Biochemist: The target is competence protein ComFB from Negativicutes.

Target sequence: MKIKNSMEDFVFSKINAILAEYGDVCKCEKCRTDIALLALNHLPPHYVCSDKGDTLTRLNLYQPENEVDMIREIAKAVEIVSVNPHHS

Starting minibinder: QEWRLGNYRARAFSMEDDGYPNIYVLLRSKDSIIVARVDRDGRATLGESLRDSDSSYVDYRPFNVDPDLAKDFSLDNKRALLREVFDFILQ

Folding the sequences together gives this model.
Amino acid sequence: MKIKNSMEDFVFSKINAILAEYGDVCKCEKCRTDIALLALNHLPPHYVCSDKGDTLTRLNLYQPENEVDMIREIAKAVEIVSVNPHHS
Amino acid sequence: QEWRLGNYRARAFSMEDDGYPNIYVLLRSKDSIIVARVDRDGRATLGESLRDSDSSYVDYRPFNVDPDLAKDFSLDNKRALLREVFDFILQ
């Protein structure tokens, strides 16, 4: 069964740029993963099972409102994780 | 870099979407998060959560900024852009 959430690649692609602007937060792989998980769990999922479905979903996600929402949820996740980092 | 604008802590960052750089402004206060997306033509979309911890309702407002501020990401242009966004919020 090949089901994926199209939001994963969008969130992953934005985390590094957003974290670069926080000079005082942990940027390790575990914290980045925790941030991505928390943000994904607060965004509407877009499950797809084909490359065509993924492409159509991505075109809709390029709307400015959707980008604003993604960045807001990632910023919230950075704040939450940075207070209680779970380093391994 | 973080700036203070009224009750907000403000950050700005640049990201490329599909090969086109856009600027994103983040304003954080105790009770709200405001994000604005600004393209290279100075067209902007601001989103504010109607409740601090709830992303179900977001108020989206379009506006324009000086496009010269959106074309290079110098420290002076970041500061000026943050002020334009902040001034729009105060209207």

Structural biologist: Every structure and binding outcome here is computed, not measured.

Biochemist: The binder's loop residue Val58 grazes the target's Asp69 and Arg72. What's the predicted effect of Val58Ser on binding?

Structural biologist: Positive, making this the current lead. Ser58 has no stable contact, but neighbouring Tyr57 now rests against target Val68 and Asp69, with a backbone hydrogen bond to the latter. Serine may let the loop settle closer.

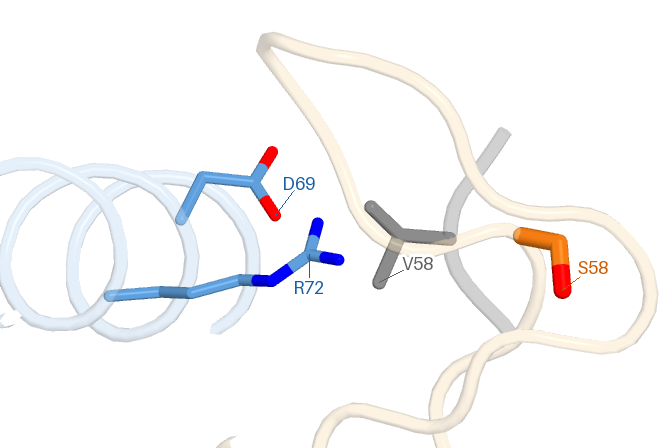
Val58Ser near target Asp69 and Arg72, with the old side chain gray, the new one orange and target residues blue. Each close-up shows one of several predicted models, with close polar atoms joined by dashes; a bond that most other predictions lack is treated as absent in the text.

Biochemist: That Tyr57 also touches target Arg72. Would Tyr57Arg be worth keeping?

Structural biologist: Not especially; predicted binding barely changes, so tyrosine stays. Arginine forms a hydrogen bond to target Asn66 and a salt bridge to Asp69, perhaps just offsetting the lost aromatic packing.

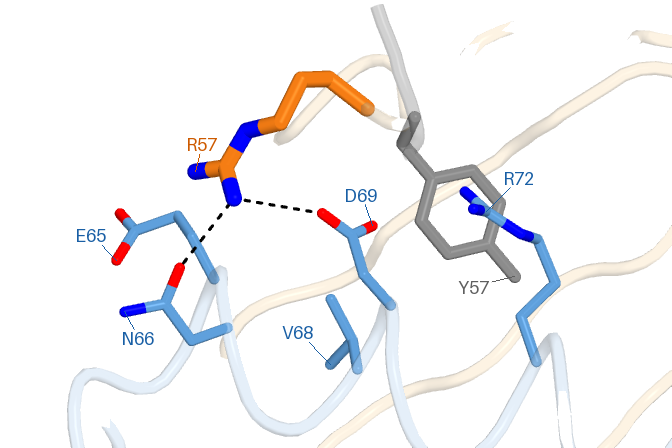
Tyr57Arg near target Asn66, Val68, Asp69 and Arg72.

Biochemist: On the binder's strands, Tyr24 contacts target Glu67 and Ile71, Arg28 pairs with Glu79, Ser49 skims Arg72, and Tyr60 hydrogen-bonds to Asp69. Does Tyr24Leu + Arg28Tyr + Ser49Phe + Tyr60Trp improve binding?

Structural biologist: No, the prediction is far worse. No reliable bound arrangement emerges, so the new contacts are unknown. Replacing several polar partners at once may be too disruptive.

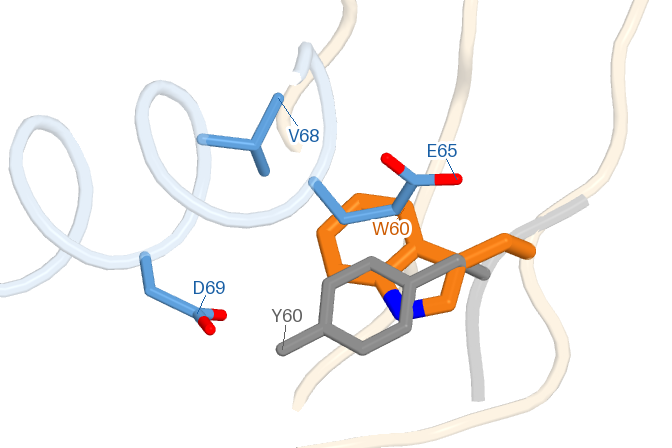
Tyr60Trp near target Glu65, Val68 and Asp69.

Biochemist: Arg37, on the binder's fourth strand, lies against target Pro64 and salt-bridges Glu67. What's the effect of Arg37Trp?

Structural biologist: Negative, as modelled. Tryptophan touches both residues but cannot pair with the charge, and binder Tyr57 loses contacts too. Bulk seems a poor substitute for arginine here.

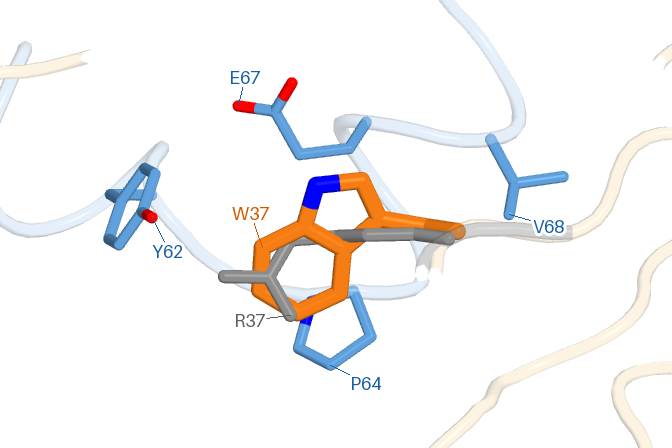
Arg37Trp near target Pro64 and Glu67.

Biochemist: Binder Tyr24 hydrogen-bonds to target Glu67 and Arg28 pairs with Glu79, while loop residues Asp18 and Asp54 only brush the target. Is Asp18Gln + Tyr24Arg + Arg28Glu + Asp54Glu worth adopting?

Structural biologist: No, predicted binding declines. Gln18 reaches target Tyr62, and Arg24 salt-bridges Glu67 but sits near the target's positive Lys14. Glu28 hydrogen-bonds to target Tyr22 but faces negative Glu79. The repulsions may outweigh the gains.

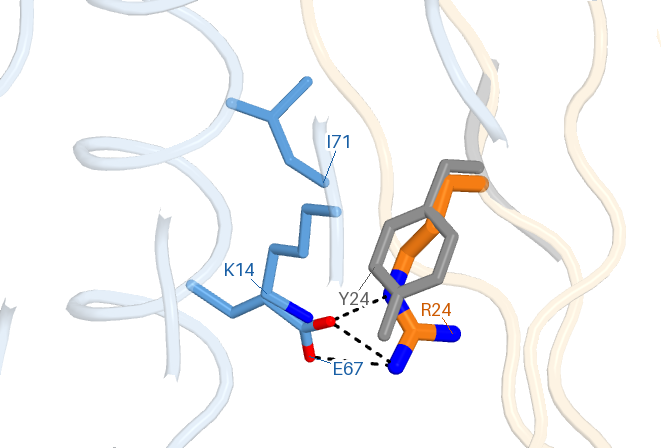
Tyr24Arg near target Lys14, Glu67 and Ile71.

Biochemist: Binder Asp17 pairs with target Lys14 and Arg37 with Glu67; Ser53 grazes Lys76, and Tyr60 covers Glu65, Val68 and Asp69. Does Asp17Glu + Arg37Glu + Ser53Asn + Tyr60Ile help?

Structural biologist: No, computed binding is much worse. Glu17 keeps its salt bridge, but Glu37 puts a negative charge beside target Glu67, and Ile60 reaches only Glu65. Charge reversal and the lost ring could both contribute.

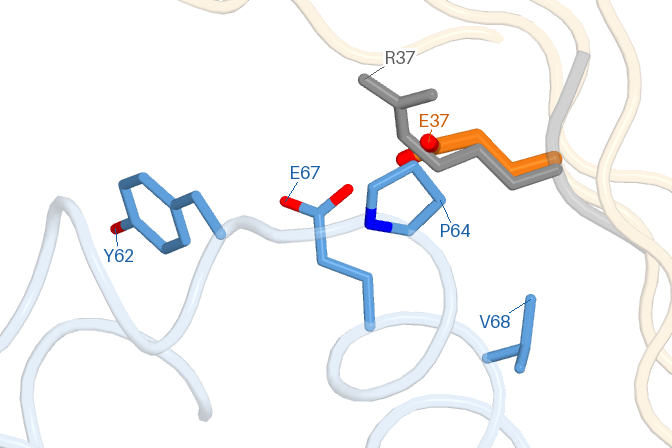
Arg37Glu near target Pro64 and Glu67.

Biochemist: Binder Ile33, on the same strand as Arg37, leans on target Arg72 and Lys76, while Asp18 and Ser53 are peripheral. What does Asp18Glu + Ile33Val + Arg37Tyr + Ser53Phe do?

Structural biologist: Its predicted effect is strongly negative. The shorter Val33 loses target Lys76, Tyr37 keeps its packing without the salt bridge, and binder Tyr57 loses contacts. These losses probably add up.

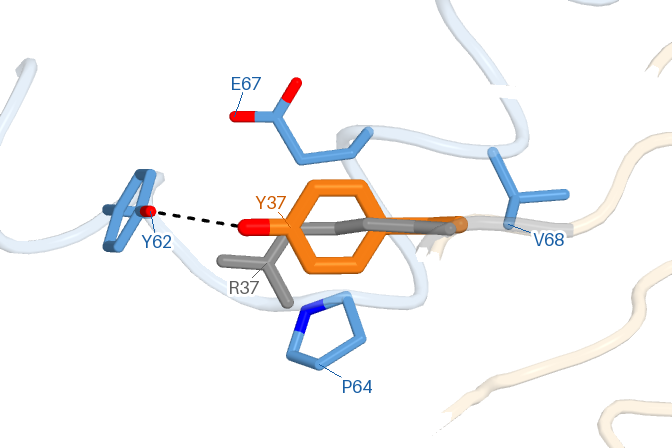
Arg37Tyr near target Pro64 and Glu67.

Biochemist: Leu26, on the binder's third strand, hardly reaches target Tyr22 and Ala75. Would Asp18Ala + Leu26Lys + Arg37Met + Ser53Thr be worth keeping?

Structural biologist: No, binding is expected to weaken. Lys26 gains a hydrogen bond to target Tyr22 and a salt bridge to Glu79. That apparently cannot compensate for Met37 lacking the bridge to Glu67, and binder Gln1 and Arg11 losing contacts with target Glu21.

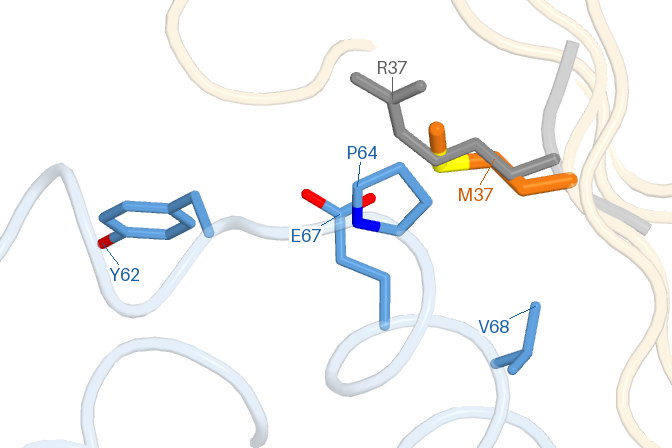
Arg37Met near target Pro64 and Glu67.

Biochemist: Binder Phe13 nestles among target Ala17, Ile18, Glu21 and Ile71. Tyr24 hydrogen-bonds to target Glu67, and Tyr57 and Tyr60 to Asp69. Does Phe13Tyr + Tyr24Trp + Tyr57Phe + Tyr60Ser improve binding?

Structural biologist: No, it is predicted to be far worse, and the binder cannot be placed with confidence. Enlarging two rings while removing another might spoil the fit, but there are no contacts to confirm that.

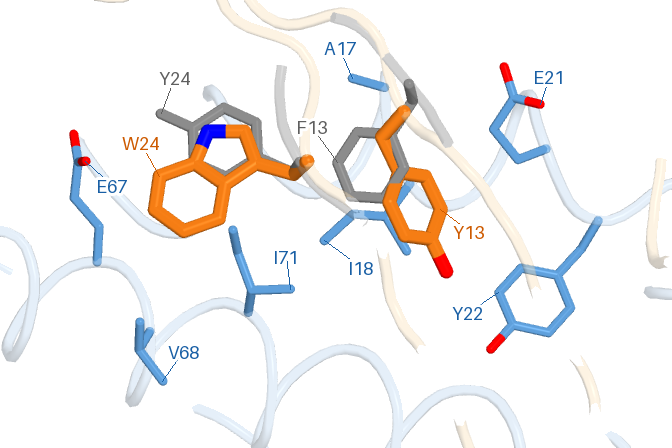
Phe13Tyr + Tyr24Trp near target Ile18, Glu21, Glu67 and Ile71.

Biochemist: Arg11, on the binder's second strand, touches target Tyr22 and hydrogen-bonds to the Glu21 backbone. What's the effect of Arg11Trp + Tyr24Trp + Ile33Tyr + Arg37Ile?

Structural biologist: Negative, by prediction. All four still meet the target, and Tyr33 adds a hydrogen bond to its Glu79. However, the hydrogen bonds from Arg11 and Tyr24 and the Arg37 salt bridge disappear, which likely costs more.

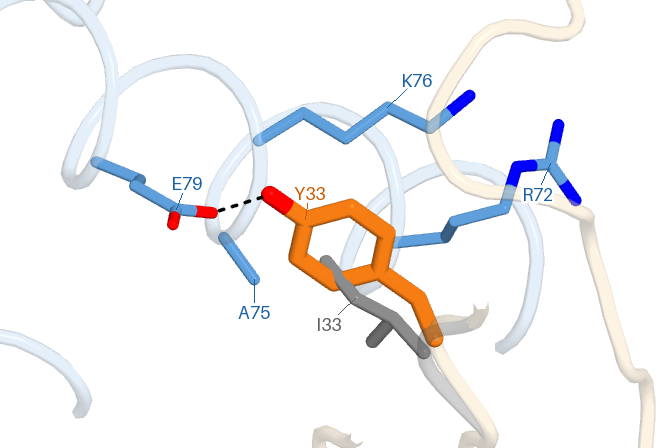
Ile33Tyr near target Ala75, Lys76 and Glu79.

Biochemist: The backbone of binder loop residue Ser56 hydrogen-bonds to target Arg72. Is Ser56Thr worth adopting?

Structural biologist: Not especially; modelled binding is about level, so the current lead stands. Thr56 rests on target Asp69, while the backbone of binder Asp52 takes over bonding to Arg72. It looks like an even trade.

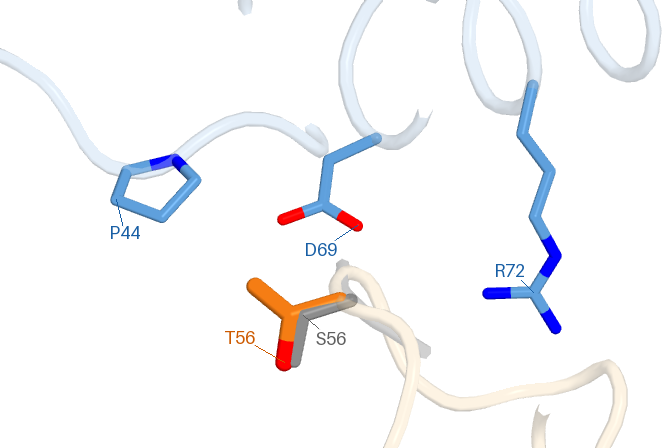
Ser56Thr near target Pro44, Asp69 and Arg72.

Biochemist: Binder Ala12 and Ser49 only skim target Glu21 and Arg72, whereas Tyr24 and Ser56 hydrogen-bond to Glu67 and Arg72. Does Ala12Leu + Tyr24Phe + Ser49Gln + Ser56Arg improve binding?

Structural biologist: Yes, in the prediction, and this variant becomes the current lead. Leu12 stays peripheral, and Phe24 still lies against target Glu67 and Ile71 without the hydroxyl. The longer Gln49 meets target Arg72 and hydrogen-bonds to Lys76, while Arg56 reaches His42. Binder Phe13 and Met15 gain packing, although Asp17 loses its salt bridge and Tyr57 disengages. Better hydrophobic contact and longer reach may explain it, but no single swap can be credited.

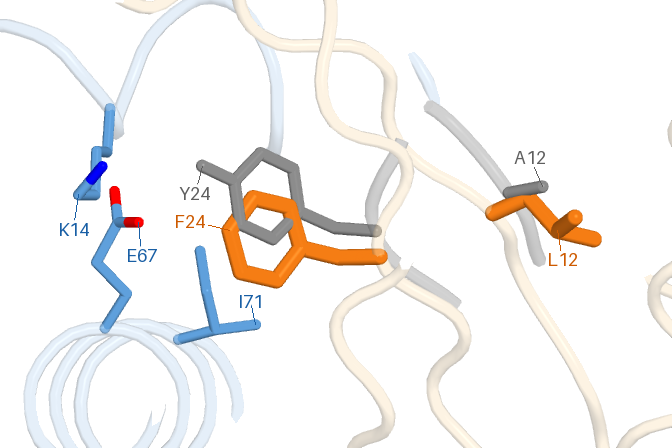
Tyr24Phe + Ala12Leu, shown with target Lys14, Glu67 and Ile71.

Biochemist: With binder Tyr57 now lacking a stable contact, what's the effect of Tyr57Arg?

Structural biologist: Neutral, as computed, so it isn't kept. Arginine again bonds to target Asn66 and Asp69. Such contacts may barely repay the cost of shedding water and ordering a flexible side chain.

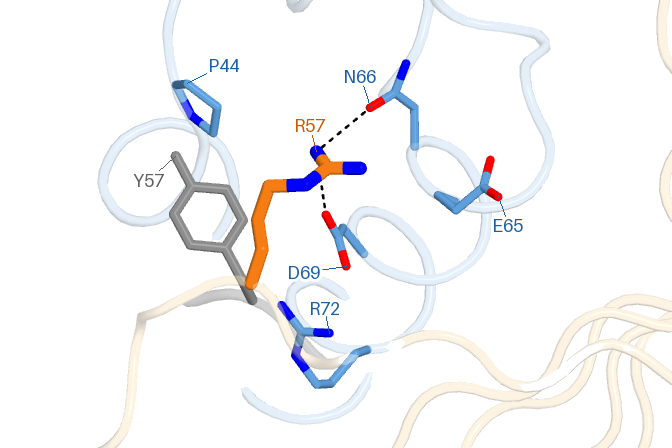
Tyr57Arg near target Asn66 and Asp69.

Biochemist: Binder Arg37 still pairs with target Glu67. Leu12 brushes target Glu21, Ser58 grazes Asp69 and Arg72, and Asp52 has no lasting partner. Would Leu12Phe + Arg37His + Asp52His + Ser58Glu be worth keeping?

Structural biologist: No, predicted binding falls. His37 keeps target Pro64 but loses Glu67, plausibly because histidine is shorter and mostly uncharged. Glu58 gains a salt bridge to target Arg72 but sits near negative Asp69.

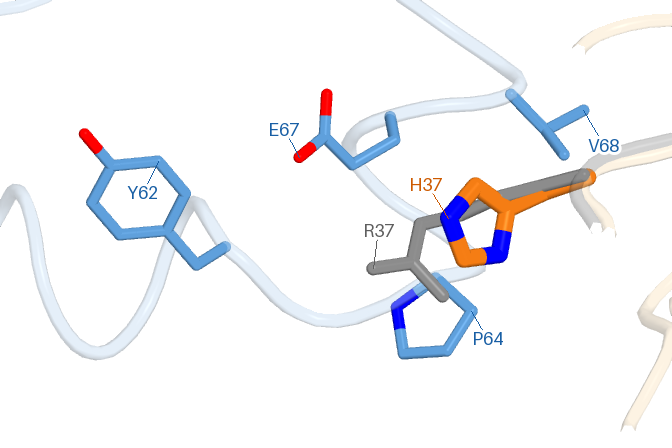
Arg37His near target Pro64 and Glu67.

Biochemist: Binder Val35 sits against target Val68, Ile71 and Arg72, Tyr60 bonds to Asp69, and Phe73 just reaches Glu21. Does Val35Leu + Arg37Lys + Tyr60Phe + Phe73Tyr help?

Structural biologist: No, modelled binding worsens. Leu35 keeps the same partners and Lys37 preserves the salt bridge, but Phe60 cannot hydrogen-bond to target Asp69, and binder Phe13 loses target Ile71. Conserving charge seems insufficient when shape and hydrogen bonding also change.

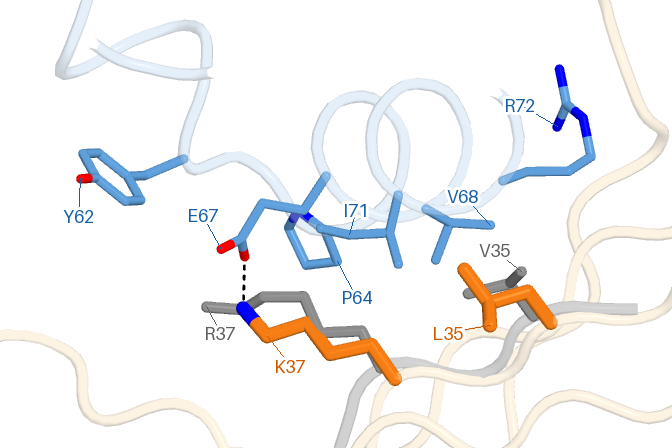
Arg37Lys + Val35Leu near target Pro64, Glu67, Val68 and Ile71.

Biochemist: Lys78, in the binder's second helix, makes no persistent target contact. What's the effect of Lys78Arg?

Structural biologist: Neutral in the prediction, so lysine stays. Arginine makes none either, and keeping the same charge outside the interface presumably changes little.

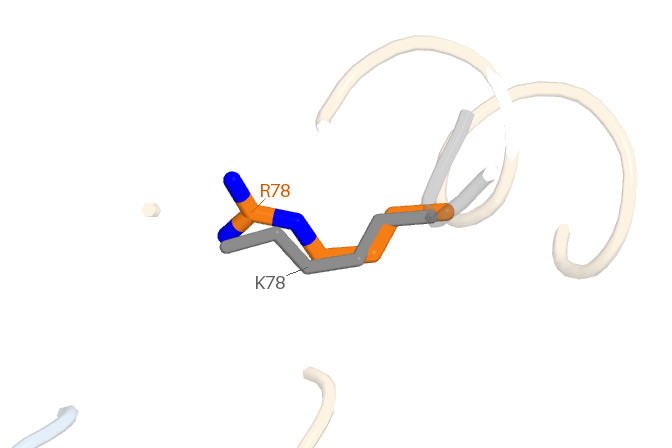
Lys78Arg, with no target residue close enough to draw.

Biochemist: On the binder's strands, Leu26 touches target Ala75, Thr45 meets Pro64 and Glu65, and Gly47 skims Val68; loop residue Asp52 remains unengaged. Is Leu26Tyr + Thr45Tyr + Gly47Asp + Asp52Ile worth adopting?

Structural biologist: Not especially; expected binding hardly moves, and the current lead stays. Tyr26 hydrogen-bonds to target Glu79 and Asp47 salt-bridges Arg72. But Asp47 also approaches the target's negative Asp69, and Tyr45 loses Glu65, so the changes may cancel.

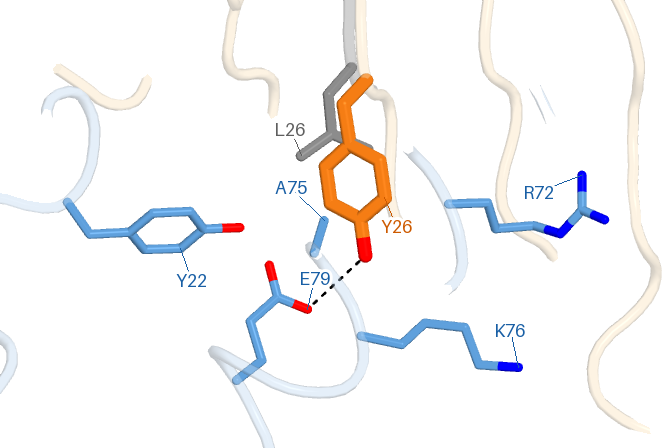
Leu26Tyr near target Ala75 and Glu79.

Biochemist: Binder Ile33 and Val35 both touch target Arg72, Thr45 meets Pro64 and Glu65, and Leu12 is peripheral. Does Leu12Met + Ile33Thr + Val35Ile + Thr45Ala improve binding?

Structural biologist: No, predicted binding drops sharply. Thr33 keeps target Arg72, but Ile35 loses it, Ala45 has no stable contact, and binder Leu26 leaves target Ala75. Poorer packing across the sheet is plausible, though the contacts don't fully explain so large a drop.

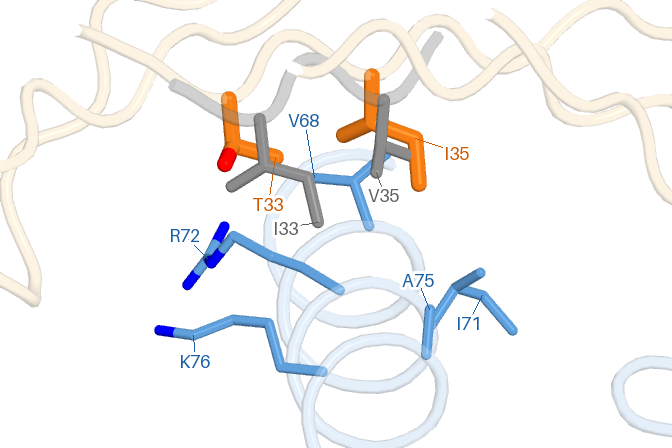
Val35Ile + Ile33Thr near target Val68, Ile71 and Arg72.

Biochemist: Which design comes out best overall?

Structural biologist: The one carrying Ala12Leu + Tyr24Phe + Ser49Gln + Ser56Arg + Val58Ser. It is predicted to bind better than the start, with a confidently modelled interface.

Final sequence: QEWRLGNYRARLFSMEDDGYPNIFVLLRSKDSIIVARVDRDGRATLGEQLRDSDSRYSDYRPFNVDPDLAKDFSLDNKRALLREVFDFILQ

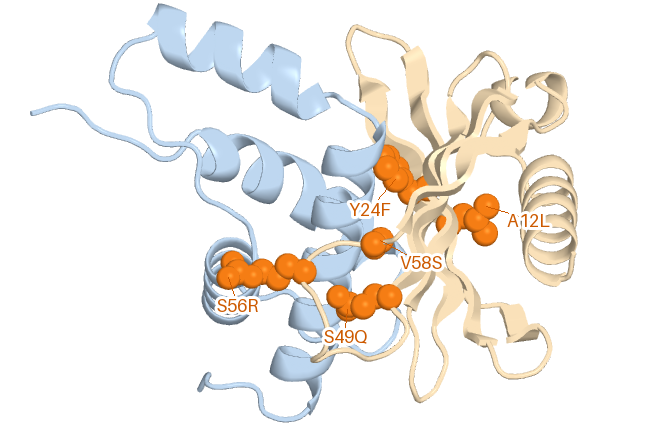
The final complex, with the target pale blue, the binder pale orange and side chains that differ from the start as orange spheres.

Biochemist: So what does this target want from a binder?

Structural biologist: The predictions favor a sheet with a hydrophobic centre laid across the target's helices. Binder Phe13, Met15, Phe24 and Val35 together cover target Ile18, Val68 and Ile71, while Leu26 and Ile33 extend the packing to Ala75 and Arg72.

Around that centre, they favor matched polar partners: binder Arg37 for target Glu67, Arg28 for Glu79, Arg11 for the Glu21 backbone, and Tyr60 for Asp69. Every variant replacing Arg37 or Tyr60 fares worse, although only Arg37Trp isolates either position. A small serine at binder position 58 helps on its own, whereas Phe24, Gln49 and Arg56 are supported only as part of a group.

They argue against placing acidic side chains opposite target Glu67 or Glu79, trading the polar anchors for bulk, or trimming the sheet's packing residues. An extra salt bridge at the rim is no guarantee of stronger predicted binding.